# Fitting an antibody to a mixed strand-and-helix surface

The target is a glutathione S-transferase N-terminal domain-containing protein from Gammaproteobacteria. The patch studied here poses a mixed chemical problem. A strand offers greasy and polar side chains, a neighboring helix adds positive charges, an acid and an aromatic ring, and glycine-rich loops leave little side chain to hold. A binder has to cover the greasy parts without stranding the charges.

Target sequence: MLDIIKKLLGAAAPIQRSMDVQQQVDEETRRFSLYQFSACSYCIKVRRVIKQLDLNIEYRDAANNQLWKQALIREGGLYQTPCLRIEHLDGSVQWMYESADIIRYLKRHYSI

The binder is an antibody Fv, a heavy and a light variable domain, and its starting sequence was the first parent sequence.

Starting binder: VH: QVQLVQSGAEVKKPGASVKVSCKASGYTFTDYHISWVRQAPGQGLEWMGVIRVGFPARYAQKLQGRVTMTTDTSTSTAYMELRSLRSDDTAVYYCARVTMSVMDVWGQGTTVTVSS VL: DIQMTQSPSSLSASVGDRVTITCRASEDVFSSVSWYQQKPGKAPKLLIYAASKLQTGVPSRFSGSGSGTDFTLTISSLQPEDFATYYCQQSFPLYTFGQGTKLEIK

Here is the predicted structure of the unmutated complex.
């Protein structure tokens, strides 16, 4: 039954977590930002995984928003999307530019 | 032009402390971390720690408790102090600017010799 | 802490040779690996960042590859000025250097 529903919808259903676990996940991902373009195929892949993992990550339009474009260029170092900005508790920031790395990182940390 | 200029060579006895300075120029000092790396004679590079204005410093676990990193924003200068010196702390000490998680600009190095 | 293991520890090669140096991380470091060149008495110089991206001003004979735990620095045609020690470094999250590879010409 579940497999038939997934096939009909064309995608896997989002992961489900207890309310307490989801709240902890949301607290962590509040420090994340995805710099992206809506029509970028690699960005679509990353957003699909974010949805499948039921993550609440801020999307930043680096094409049409000048603030986000300049942050990506100056702070990230490359005008390339998708890019996941990960802020750690010590104020250090990782700018993760490869969609494959982003997907592998999110699946490793948030598949439960 | 981005540049890091370090203080001069030091000779210390065991048990003393050393404080090495790293003066930055050519960029906005507060926007970047400064990393400290040392190299004992004939040995490889050893990461010591990292600091940025407005954030807690992070140190290599091996050095936790013996090292303190600070900054002076008014002079765009980073400092590394190593206490309770031992002979195996003899090394060249480098500062480096961190950009995109890599050390893209390095200071010239400061030789610290610890001998009785 | 994440450990970075370089191989070989040293090697000798002739001008014009293709040289390969490897680095293995004890954990997945994604593409957060950089390579540095250090000549005697000098500070290290960044060559490669993000596993495969060439730093500005570095000759195109240098290239990097890898992701996850296994990384490679390649010099496609060795030149006399490439005599140096090479270090890999992971940066996810903090920093760890490999032990170095000493490259001797001839």
């Amino acid at each position: 039954m579940l497999d038939i529903i997934k096939k009909l919808l064309g995608a896997a259903a989002p992961i489900q977590r207890s309310m307490d676990v989801q709240q902890q996940v949301d607290e962590e991902t509040r420090r994340f930002s995805l710099y992206q373009f809506s029509a970028c195929s690699y960005c679509i892949k990353v957003r699909r995984v974010i949805k499948q993992l039921d993550l609440n990550i801020e999307y930043r339009d680096a094409a049409n928003n000048q603030l986000w474009k300049q942050a990506l260029i100056r702070e990230g170092g490359l005008y390339q999307t998708p890019c996941l900005r990960i802020e750690h508790l010590d104020g250090s920031v990782q700018w993760m530019y490869e969609s494959a790395d982003i997907i592998r990182y999110l699946k490793r940390h948030y598949s439960i | 032009q981005v540049q890091l200029v370090q203080s001069g060579a030091e000779v210390k006895k065991p048990g003393a402390s050393v404080k090495v300075s790293c003066k930055a120029s050519g960029y906005t000092f507060t926007d970047y971390h400064i990393s400290w790396v040392r190299q004992a004679p004939g040995q490889g590079l050893e990461w010591m720690g990292v600091i940025r204005v407005g954030f807690p410093a992070r140190y290599a676990q091996k050095l936790q408790g013996r090292v303190t990193m600070t900054t002076d924003t008014s002079t765009s200068t980073a400092y590394m102090e190593l206490r309770s010196l031992r002979s195996d702390d003899t090394a060249v000490y480098y500062c480096a600017r961190v950009t995109m998680s890599v050390m893209d600009v390095w200071g010239q190095g400061t030789t610290v010799t610890v001998s009785s | 802490d994440i450990q970075m293991t370089q191989s070989p520890s040293s090697l000798s090669a002739s001008v014009g040779d293709r040289v390969t140096i490897t680095c293995r991380a004890s954990e997945d470091v994604f593409s957060s690996v950089s390579w540095y060149q250090q000549k005697p008495g000098k500070a290290p110089k960044l060559l490669i960042y993000a596993a495969s991206k060439l730093q500005t001003g570095v000759p195109s004979r240098f290239s990097g590859s890898g992701s996850g735990t296994d990384f490679t620095l390649t010099i496609s045609s060795l030149q006399p000025e490439d005599f140096a020690t090479y270090y890999c470094q992971q940066s996810f999250p903090l920093y760890t250097f490999g032990q170095g590879t000493k490259l001797e010409i001839k």

Binder residues carry the prefix H: or L:, counted straight along each chain shown; residues without a prefix belong to the target. Every structure and every outcome below was computed, and none was measured, so whether any of these antibodies really binds is unknown.

In the starting model, H:Phe55 and H:Arg58 sat by Asp90, with a salt bridge from H:Arg58, while H:Met100 lay against Gly76. On the light chain, L:Phe30 and L:Phe92 covered Met96 and Tyr105, L:Asp28 paired with Arg104, and L:Lys53 rested on Leu78.

## Light-chain CDR3 and CDR1, over the strand and helix

The first variant carried two swaps in CDR3, L:Ser91Leu and L:Phe92Ala. Predicted binding was far weaker, and the parent sequence stayed as it was. L:Phe92 had been in contact with Ile86, Gln94, Met96 and Tyr105, whereas L:Ser91 only grazed Gln94. The variant gave no trustworthy placement of either new residue. Alanine is much smaller than phenylalanine, so lost greasy surface is a likely cause, but the leucine may have contributed.

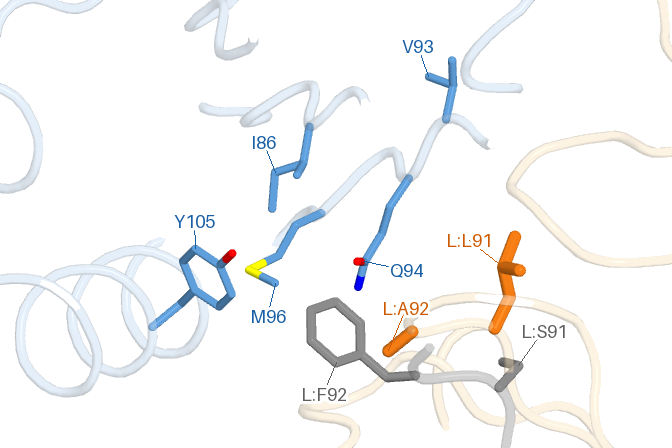
Close-up of L:Ser91Leu and L:Phe92Ala near the target's Gln94, Met96 and Tyr105, with old side chains in gray, new ones in orange and target residues in blue. The close-ups each come from a single predicted structure, whose polar contacts are dashed; the description keeps to bonds found in a majority of the models.

The next variant joined two neighboring swaps in CDR1, L:Ser31Gly and L:Ser32Phe. It came out far ahead in the prediction and became the new parent sequence. L:Ser31 had made a hydrogen bond to Asp101, and L:Gly31 kept only a slight contact there. L:Ser32 had merely brushed Gln94, while L:Phe32 lay against Gln94, Trp95 and Met96. The added aromatic surface probably outweighed the lost hydrogen bond, though the two swaps were not tested apart.

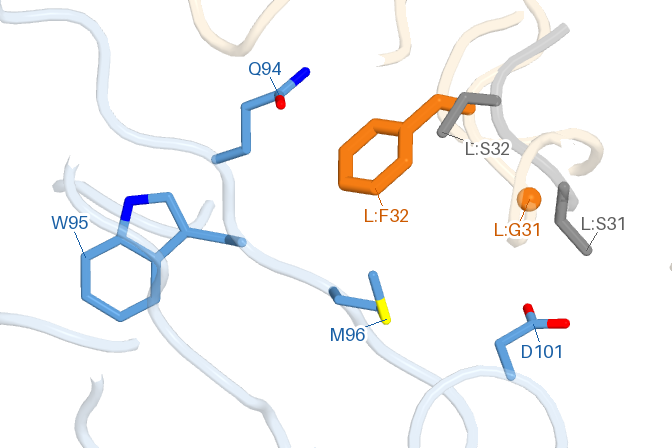
Close-up of L:Ser31Gly and L:Ser32Phe beside the target's Gln94, Trp95, Met96 and Asp101.

One swap on each chain followed: H:Arg58Tyr in CDR2 and L:Phe32Met in CDR1. Predicted affinity fell by a large margin, so the parent sequence was kept. In that parent, H:Arg58 had only a light touch on Asp90, while L:Phe32 covered Gln94, Trp95 and Met96. Neither replacement could be placed with confidence. Tyrosine lacks arginine's positive charge and methionine lacks an aromatic ring; either loss could matter, and this pair cannot say which did.

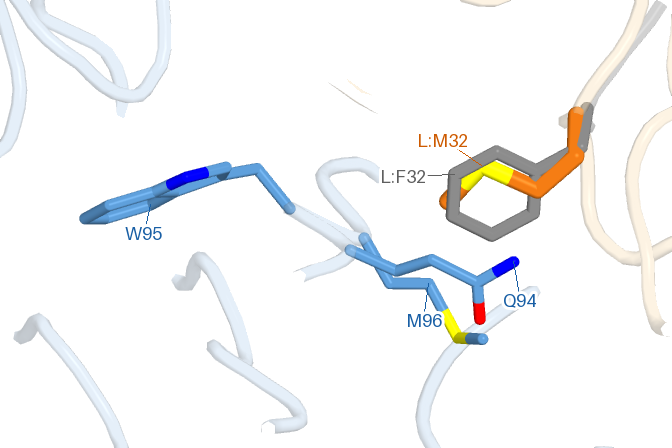
Close-up of L:Phe32Met by the target's Gln94, Trp95 and Met96.

L:Gly31Ile was tried alone. It was expected to hurt binding badly, and the parent sequence did not change. L:Gly31 had lightly touched Asp101; L:Ile31 lightly touched both Tyr97 and Asp101. Elsewhere, L:Asp28 gained a salt bridge with Arg108 and L:Ser67 a hydrogen bond to Asp101, while L:Lys53 lost its contact with Leu78. A bulky greasy side chain next to an acid is a plausible drawback, but these modest changes do not account for so large a drop.

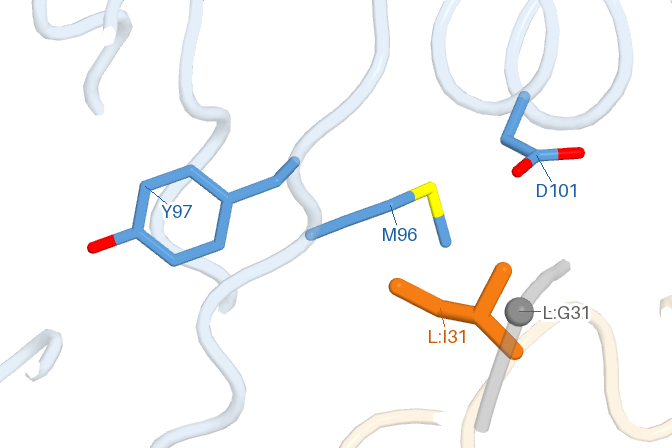
Close-up of L:Gly31Ile near the target's Met96, Tyr97 and Asp101.

At the same position, L:Gly31Pro came out far behind in the prediction, and the parent sequence was retained. L:Pro31 sat more fully against Asp101 than glycine had. L:Asp28 again gained a salt bridge with Arg108, and L:Ser67 gained hydrogen bonds to Asp101 and Arg104. In exchange, L:Phe92 lost its contacts with Ile86 and Met96. Proline is bulkier and stiffer than glycine, so it may have disturbed the loop at the expense of that greasy packing.

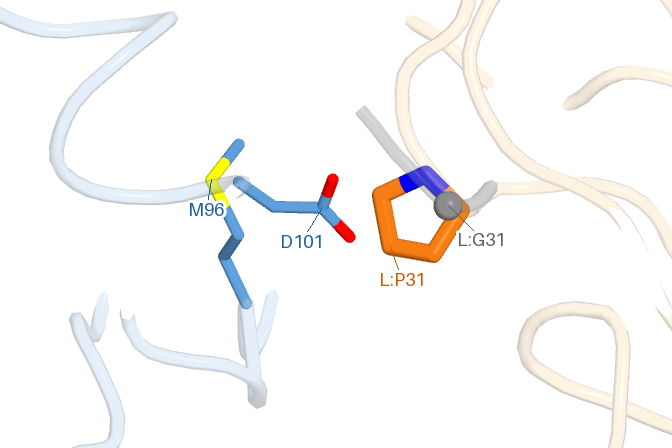
Close-up of L:Gly31Pro near the target's Met96 and Asp101.

## Heavy-chain CDR2, beside Asp90

H:Phe55Tyr adds a single hydroxyl group to an aromatic ring. Predicted binding was about the same, and the parent sequence was kept. Both the phenylalanine and the tyrosine rested on Asp90 and Gly91. The one recorded loss was distant, where L:Lys53 no longer lay against Leu78. The shared ring probably explains why the two versions scored alike.

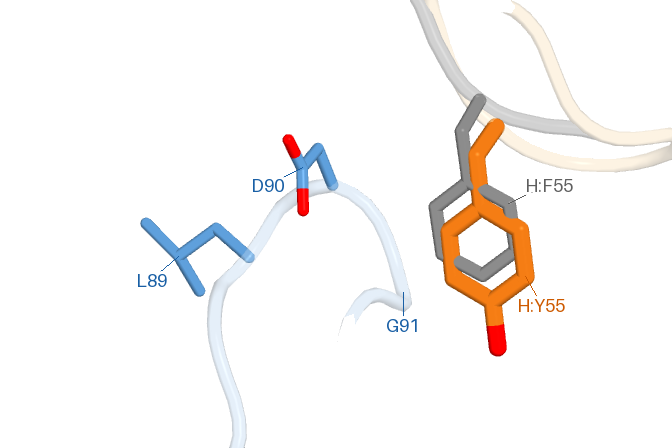
Close-up of H:Phe55Tyr against the target's Leu89, Asp90 and Gly91.

## Light-chain loops around Met96 and Tyr105

L:Phe30Trp exchanged one aromatic side chain in CDR1 for a larger one. Predicted binding was far weaker, and the parent sequence stood. L:Phe30 had nestled among Met96, Arg104, Tyr105 and His109. The tryptophan variant had no dependable modelled position, so there are no new contacts to compare. The likeliest reading is that the larger ring system did not fit where phenylalanine had.

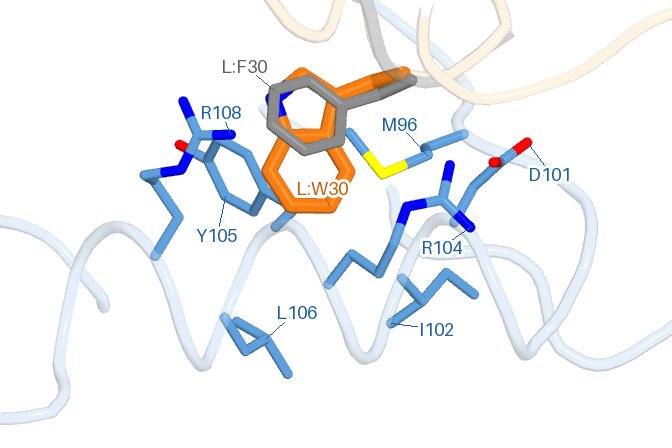
Close-up of L:Phe30Trp, laid onto the parent's pose, among the target's Met96, Arg104, Tyr105 and Arg108.

In CDR3, L:Pro93Arg replaced a compact, uncharged residue with a long, positively charged one. Predicted affinity rose, and this variant became the parent sequence. L:Pro93 had just grazed Gln94, and L:Arg93 held no lasting contact with the target. The changes lay elsewhere. H:Met100 gained contact with Gly76, the L:Tyr49 side chain a hydrogen bond to the backbone of Gly77, and L:Lys53 a salt bridge with Glu98. H:Ser101 lost a hydrogen bond to Gln94, and L:Phe92 lost contact with Ile86 and Gln94. Any benefit therefore looks indirect, and the contacts do not show how the arginine produced it.

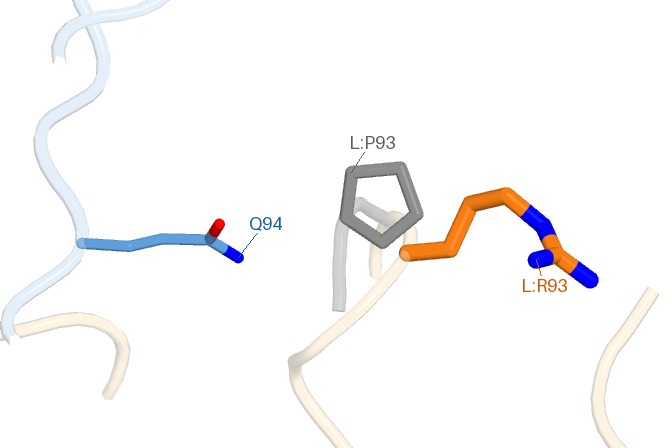
Close-up of L:Pro93Arg near the target's Gln94.

L:Phe32Arg put a positive charge in place of an aromatic ring. It was expected to hurt severely, and the parent sequence was unchanged. L:Phe32 had covered Gln94, Trp95 and Met96; L:Arg32 had no reliable pose. Since this was a lone swap, the predicted loss belongs to position 32 itself. A charged side chain is probably a poor substitute for an aromatic one beside Trp95 and Met96.

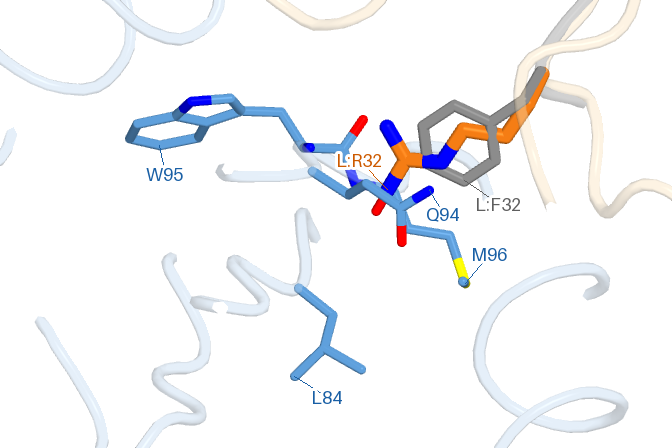
Close-up of L:Phe32Arg, laid onto the parent's pose, by the target's Leu84, Gln94, Trp95 and Met96.

The next variant paired H:Met100Leu in CDR3 with L:Phe30His in CDR1. It fell far behind in the prediction, leaving the parent sequence in place. H:Met100 had lain along Glu75, Gly76 and Gly77, and L:Phe30 against Met96, Asp101, Arg104 and Tyr105. Neither new residue could be positioned with confidence. Histidine is more polar than phenylalanine, which may suit this partly greasy pocket less well, but the share due to leucine is unknown.

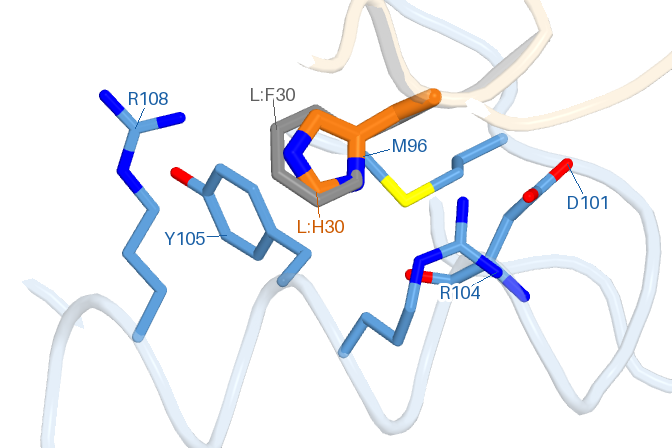
Close-up of L:Phe30His, laid onto the parent's pose, near the target's Met96, Asp101, Arg104 and Tyr105.

L:Tyr49Ile, in the framework, was combined with L:Phe92Leu in CDR3. Predicted binding was weaker, and the parent sequence was kept. L:Tyr49 had used its side chain to hydrogen-bond the backbone of Gly77, and L:Ile49 found no stable contact. L:Leu92 kept the backbone hydrogen bond to Gln94 but lost the packing against Tyr105. H:Met100 also lost contact with Gly77. Isoleucine's side chain cannot hydrogen-bond and leucine has no ring, so both swaps plausibly cost something.

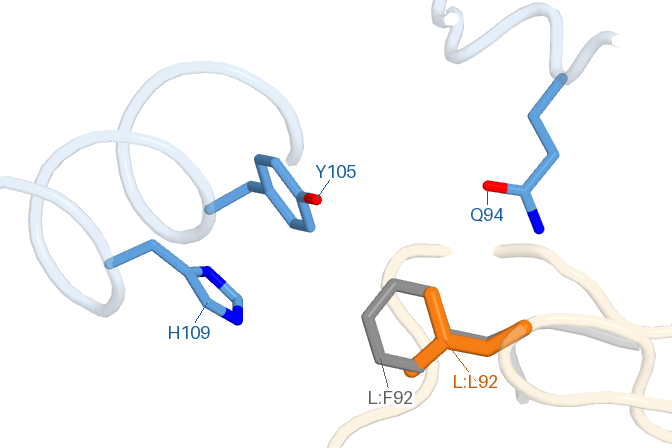
Close-up of L:Phe92Leu near the target's Gln94, Tyr105 and His109.

## Charge and aromatic positions across both chains

H:Arg58Lys and L:Phe32Trp were conservative swaps, one keeping a positive charge and the other an aromatic ring. Predicted affinity nevertheless fell greatly, and the parent sequence remained. H:Lys58 kept the salt bridge with Asp90 and packed against it too, while L:Trp32 covered the same Gln94, Trp95 and Met96 as phenylalanine had. Contacts from H:His33 to Gly91 and from H:Met100 to Gly77 disappeared. Those losses seem too small to explain the result, and the larger tryptophan is only a possible culprit.

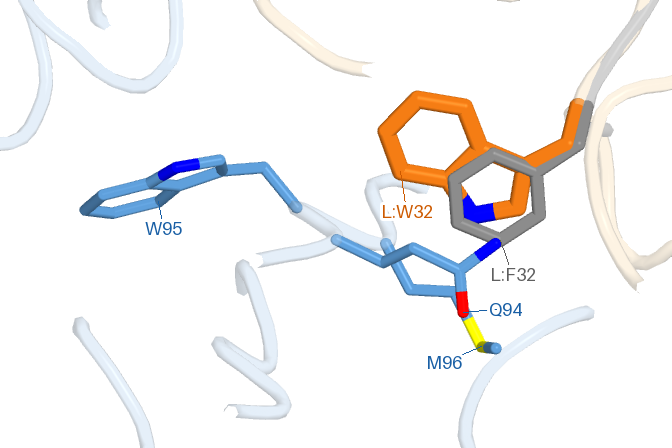
Close-up of L:Phe32Trp against the target's Gln94, Trp95 and Met96.

L:Phe30Asp traded a greasy ring for a small acid. Predicted binding was far weaker, and the parent sequence was retained. The phenylalanine had touched Met96, Asp101, Arg104 and Tyr105, and the aspartate had no confident placement. Although Arg104 could in principle welcome a negative charge, that apparently did not make up for the lost aromatic surface.

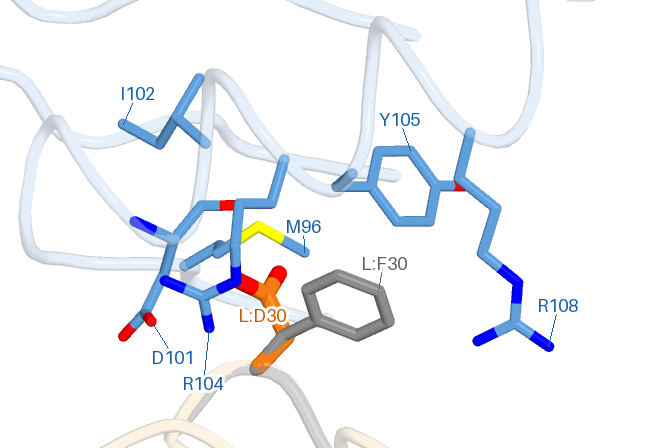
Close-up of L:Phe30Asp, laid onto the parent's pose, among the target's Met96, Asp101, Arg104 and Tyr105.

L:Glu27Asp and L:Phe30Tyr were introduced together, the first shortening an acid and the second adding a hydroxyl group. The pair came out behind in the prediction, so the parent sequence did not change. L:Asp27 preserved the salt bridge with Arg108. L:Tyr30 kept phenylalanine's contacts with Met96, Asp101, Arg104 and Tyr105 and added His109. On paper nothing was lost, so the contacts leave the decline unexplained.

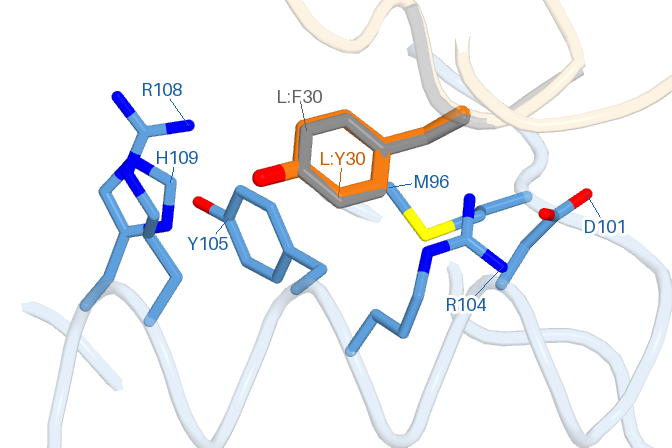
Close-up of L:Phe30Tyr near the target's Met96, Arg104, Tyr105 and His109.

L:Asp28Thr and L:Phe30Met changed two nearby CDR1 residues. Predicted affinity dropped steeply, and the parent sequence stayed. L:Asp28 had formed a salt bridge with Arg104, and L:Phe30 had covered Met96, Asp101, Arg104 and Tyr105. No confident position emerged for either replacement. Threonine has no charge to offer Arg104 and methionine has no ring, so both may have contributed.

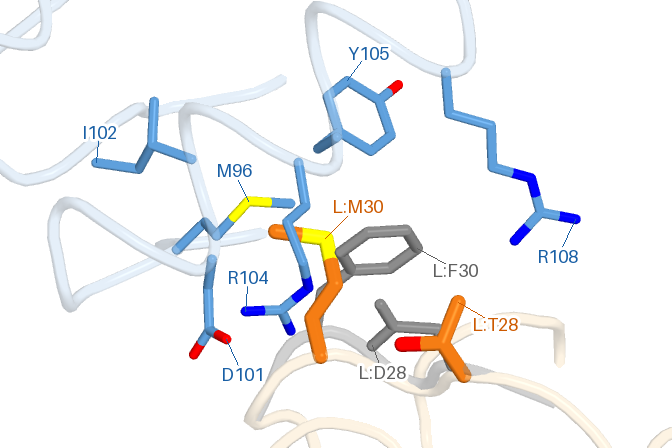
Close-up of L:Asp28Thr and L:Phe30Met, laid onto the parent's pose, near the target's Met96, Arg104 and Tyr105.

Another variant joined H:Arg58Tyr to L:Phe30Asp. It was expected to bind far more weakly than the parent sequence, which was kept. The parent's salt bridge between H:Arg58 and Asp90 and its L:Phe30 packing had no dependable counterparts in the variant. L:Phe30Asp had already done great predicted harm alone, so this pair reveals little about the uncharged tyrosine at H:58.

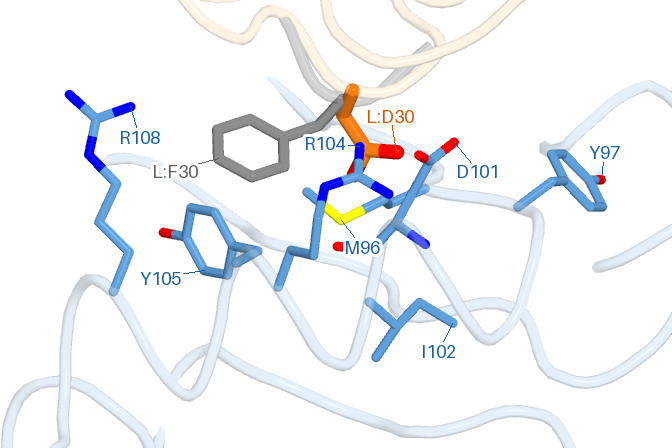
Close-up of L:Phe30Asp in the pair with H:Arg58Tyr, laid onto the parent's pose, near the target's Met96, Asp101, Arg104 and Tyr105.

H:Ser101Asn in CDR3 was tested with L:Gly31His in CDR1. Predicted binding was far weaker, and the parent sequence held. H:Ser101 had only skimmed Val93 and Gln94, and L:Gly31 only Asp101. Neither larger replacement was placed reliably. Added bulk at either position may have been unwelcome, but such faint starting contacts cannot settle the matter.

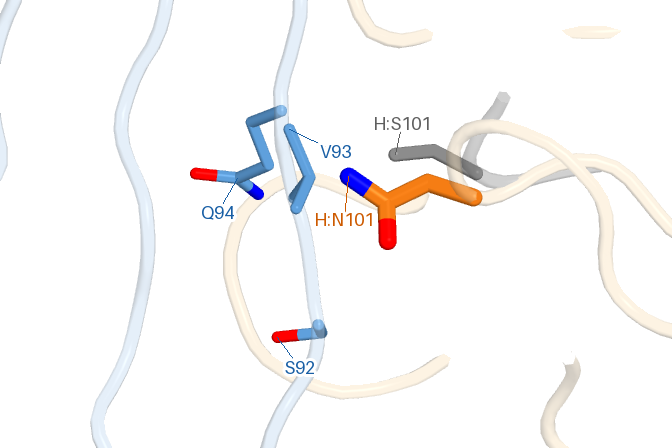
Close-up of H:Ser101Asn, laid onto the parent's pose, by the target's Ser92, Val93 and Gln94.

## Heavy-chain CDR3 and light-chain CDR2, near the glycine loop

H:Met100Arg was combined with L:Lys53Arg. Predicted affinity was essentially level, so the parent sequence was retained. H:Arg100 still lay along Glu75, Gly76 and Gly77, and its side chain added a hydrogen bond to the backbone of Arg74. L:Arg53 kept its contact with Leu78 but exchanged the salt bridge with Glu98 for a hydrogen bond to Gln80. H:Arg58 also packed against Asp90. Gains and losses of polar contacts may simply have balanced.

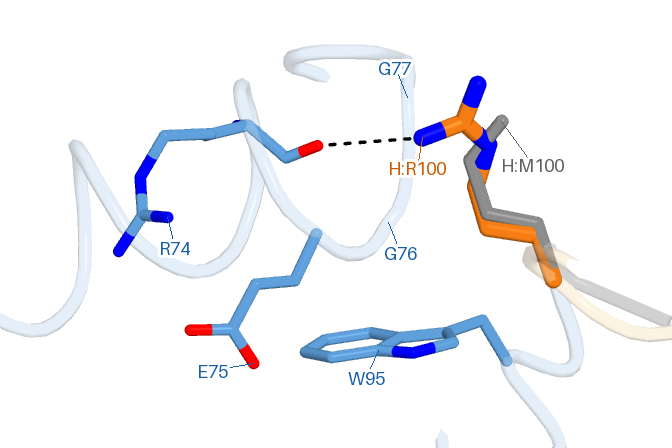
Close-up of H:Met100Arg near the target's Arg74, Glu75, Gly76 and Gly77.

## The overall best

The best predicted sequence was the parent carrying L:Ser31Gly, L:Ser32Phe and L:Pro93Arg. It came out far ahead of the starting binder in the prediction, with a confidently modelled interface.

Best binder: VH: QVQLVQSGAEVKKPGASVKVSCKASGYTFTDYHISWVRQAPGQGLEWMGVIRVGFPARYAQKLQGRVTMTTDTSTSTAYMELRSLRSDDTAVYYCARVTMSVMDVWGQGTTVTVSS VL: DIQMTQSPSSLSASVGDRVTITCRASEDVFGFVSWYQQKPGKAPKLLIYAASKLQTGVPSRFSGSGSGTDFTLTISSLQPEDFATYYCQQSFRLYTFGQGTKLEIK

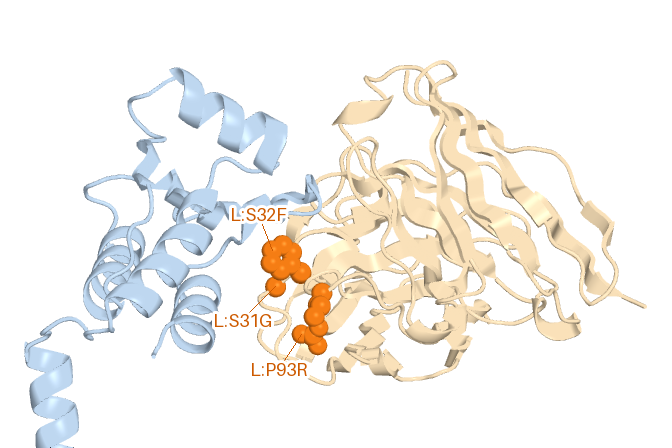
The whole complex, with the target in pale blue, the binder in pale orange and the side chains that differ from the start as orange spheres.

## What this target wants from a binder

The predictions favor phenylalanine at L:30 and L:32, which together cover Met96, Tyr105 and Trp95. At L:30, tryptophan and aspartate each failed alone in the prediction, and histidine, methionine and tyrosine did worse within pairs. At L:32, arginine failed alone, while methionine and tryptophan fell behind alongside changes at H:58. An aromatic ring seems necessary there, but not sufficient. Phenylalanine also looks best at L:92, though both alternatives were tested in pairs.

Position L:31 favors something small. Isoleucine and proline were each predicted to be costly, and histidine fared badly in a pair. Whether glycine beats the original serine was never isolated.

Around this greasy core, charges should match. Acids at L:27 and L:28 face Arg108 and Arg104, and a basic residue at L:53 can reach Glu98 or Gln80. Arginine at H:58 pairs with Asp90; replacing it always accompanied a large predicted loss, but always beside a light-chain swap. Arginine at L:93 was predicted to help for reasons the contacts do not reveal.

The heavy chain offers some freedom. H:55 accepts phenylalanine or tyrosine, and H:100 accepted arginine in place of methionine when L:53 changed too. The predictions advise against putting charge at L:30 or L:32, adding bulk at L:31, or assuming that preserved contacts guarantee preserved affinity.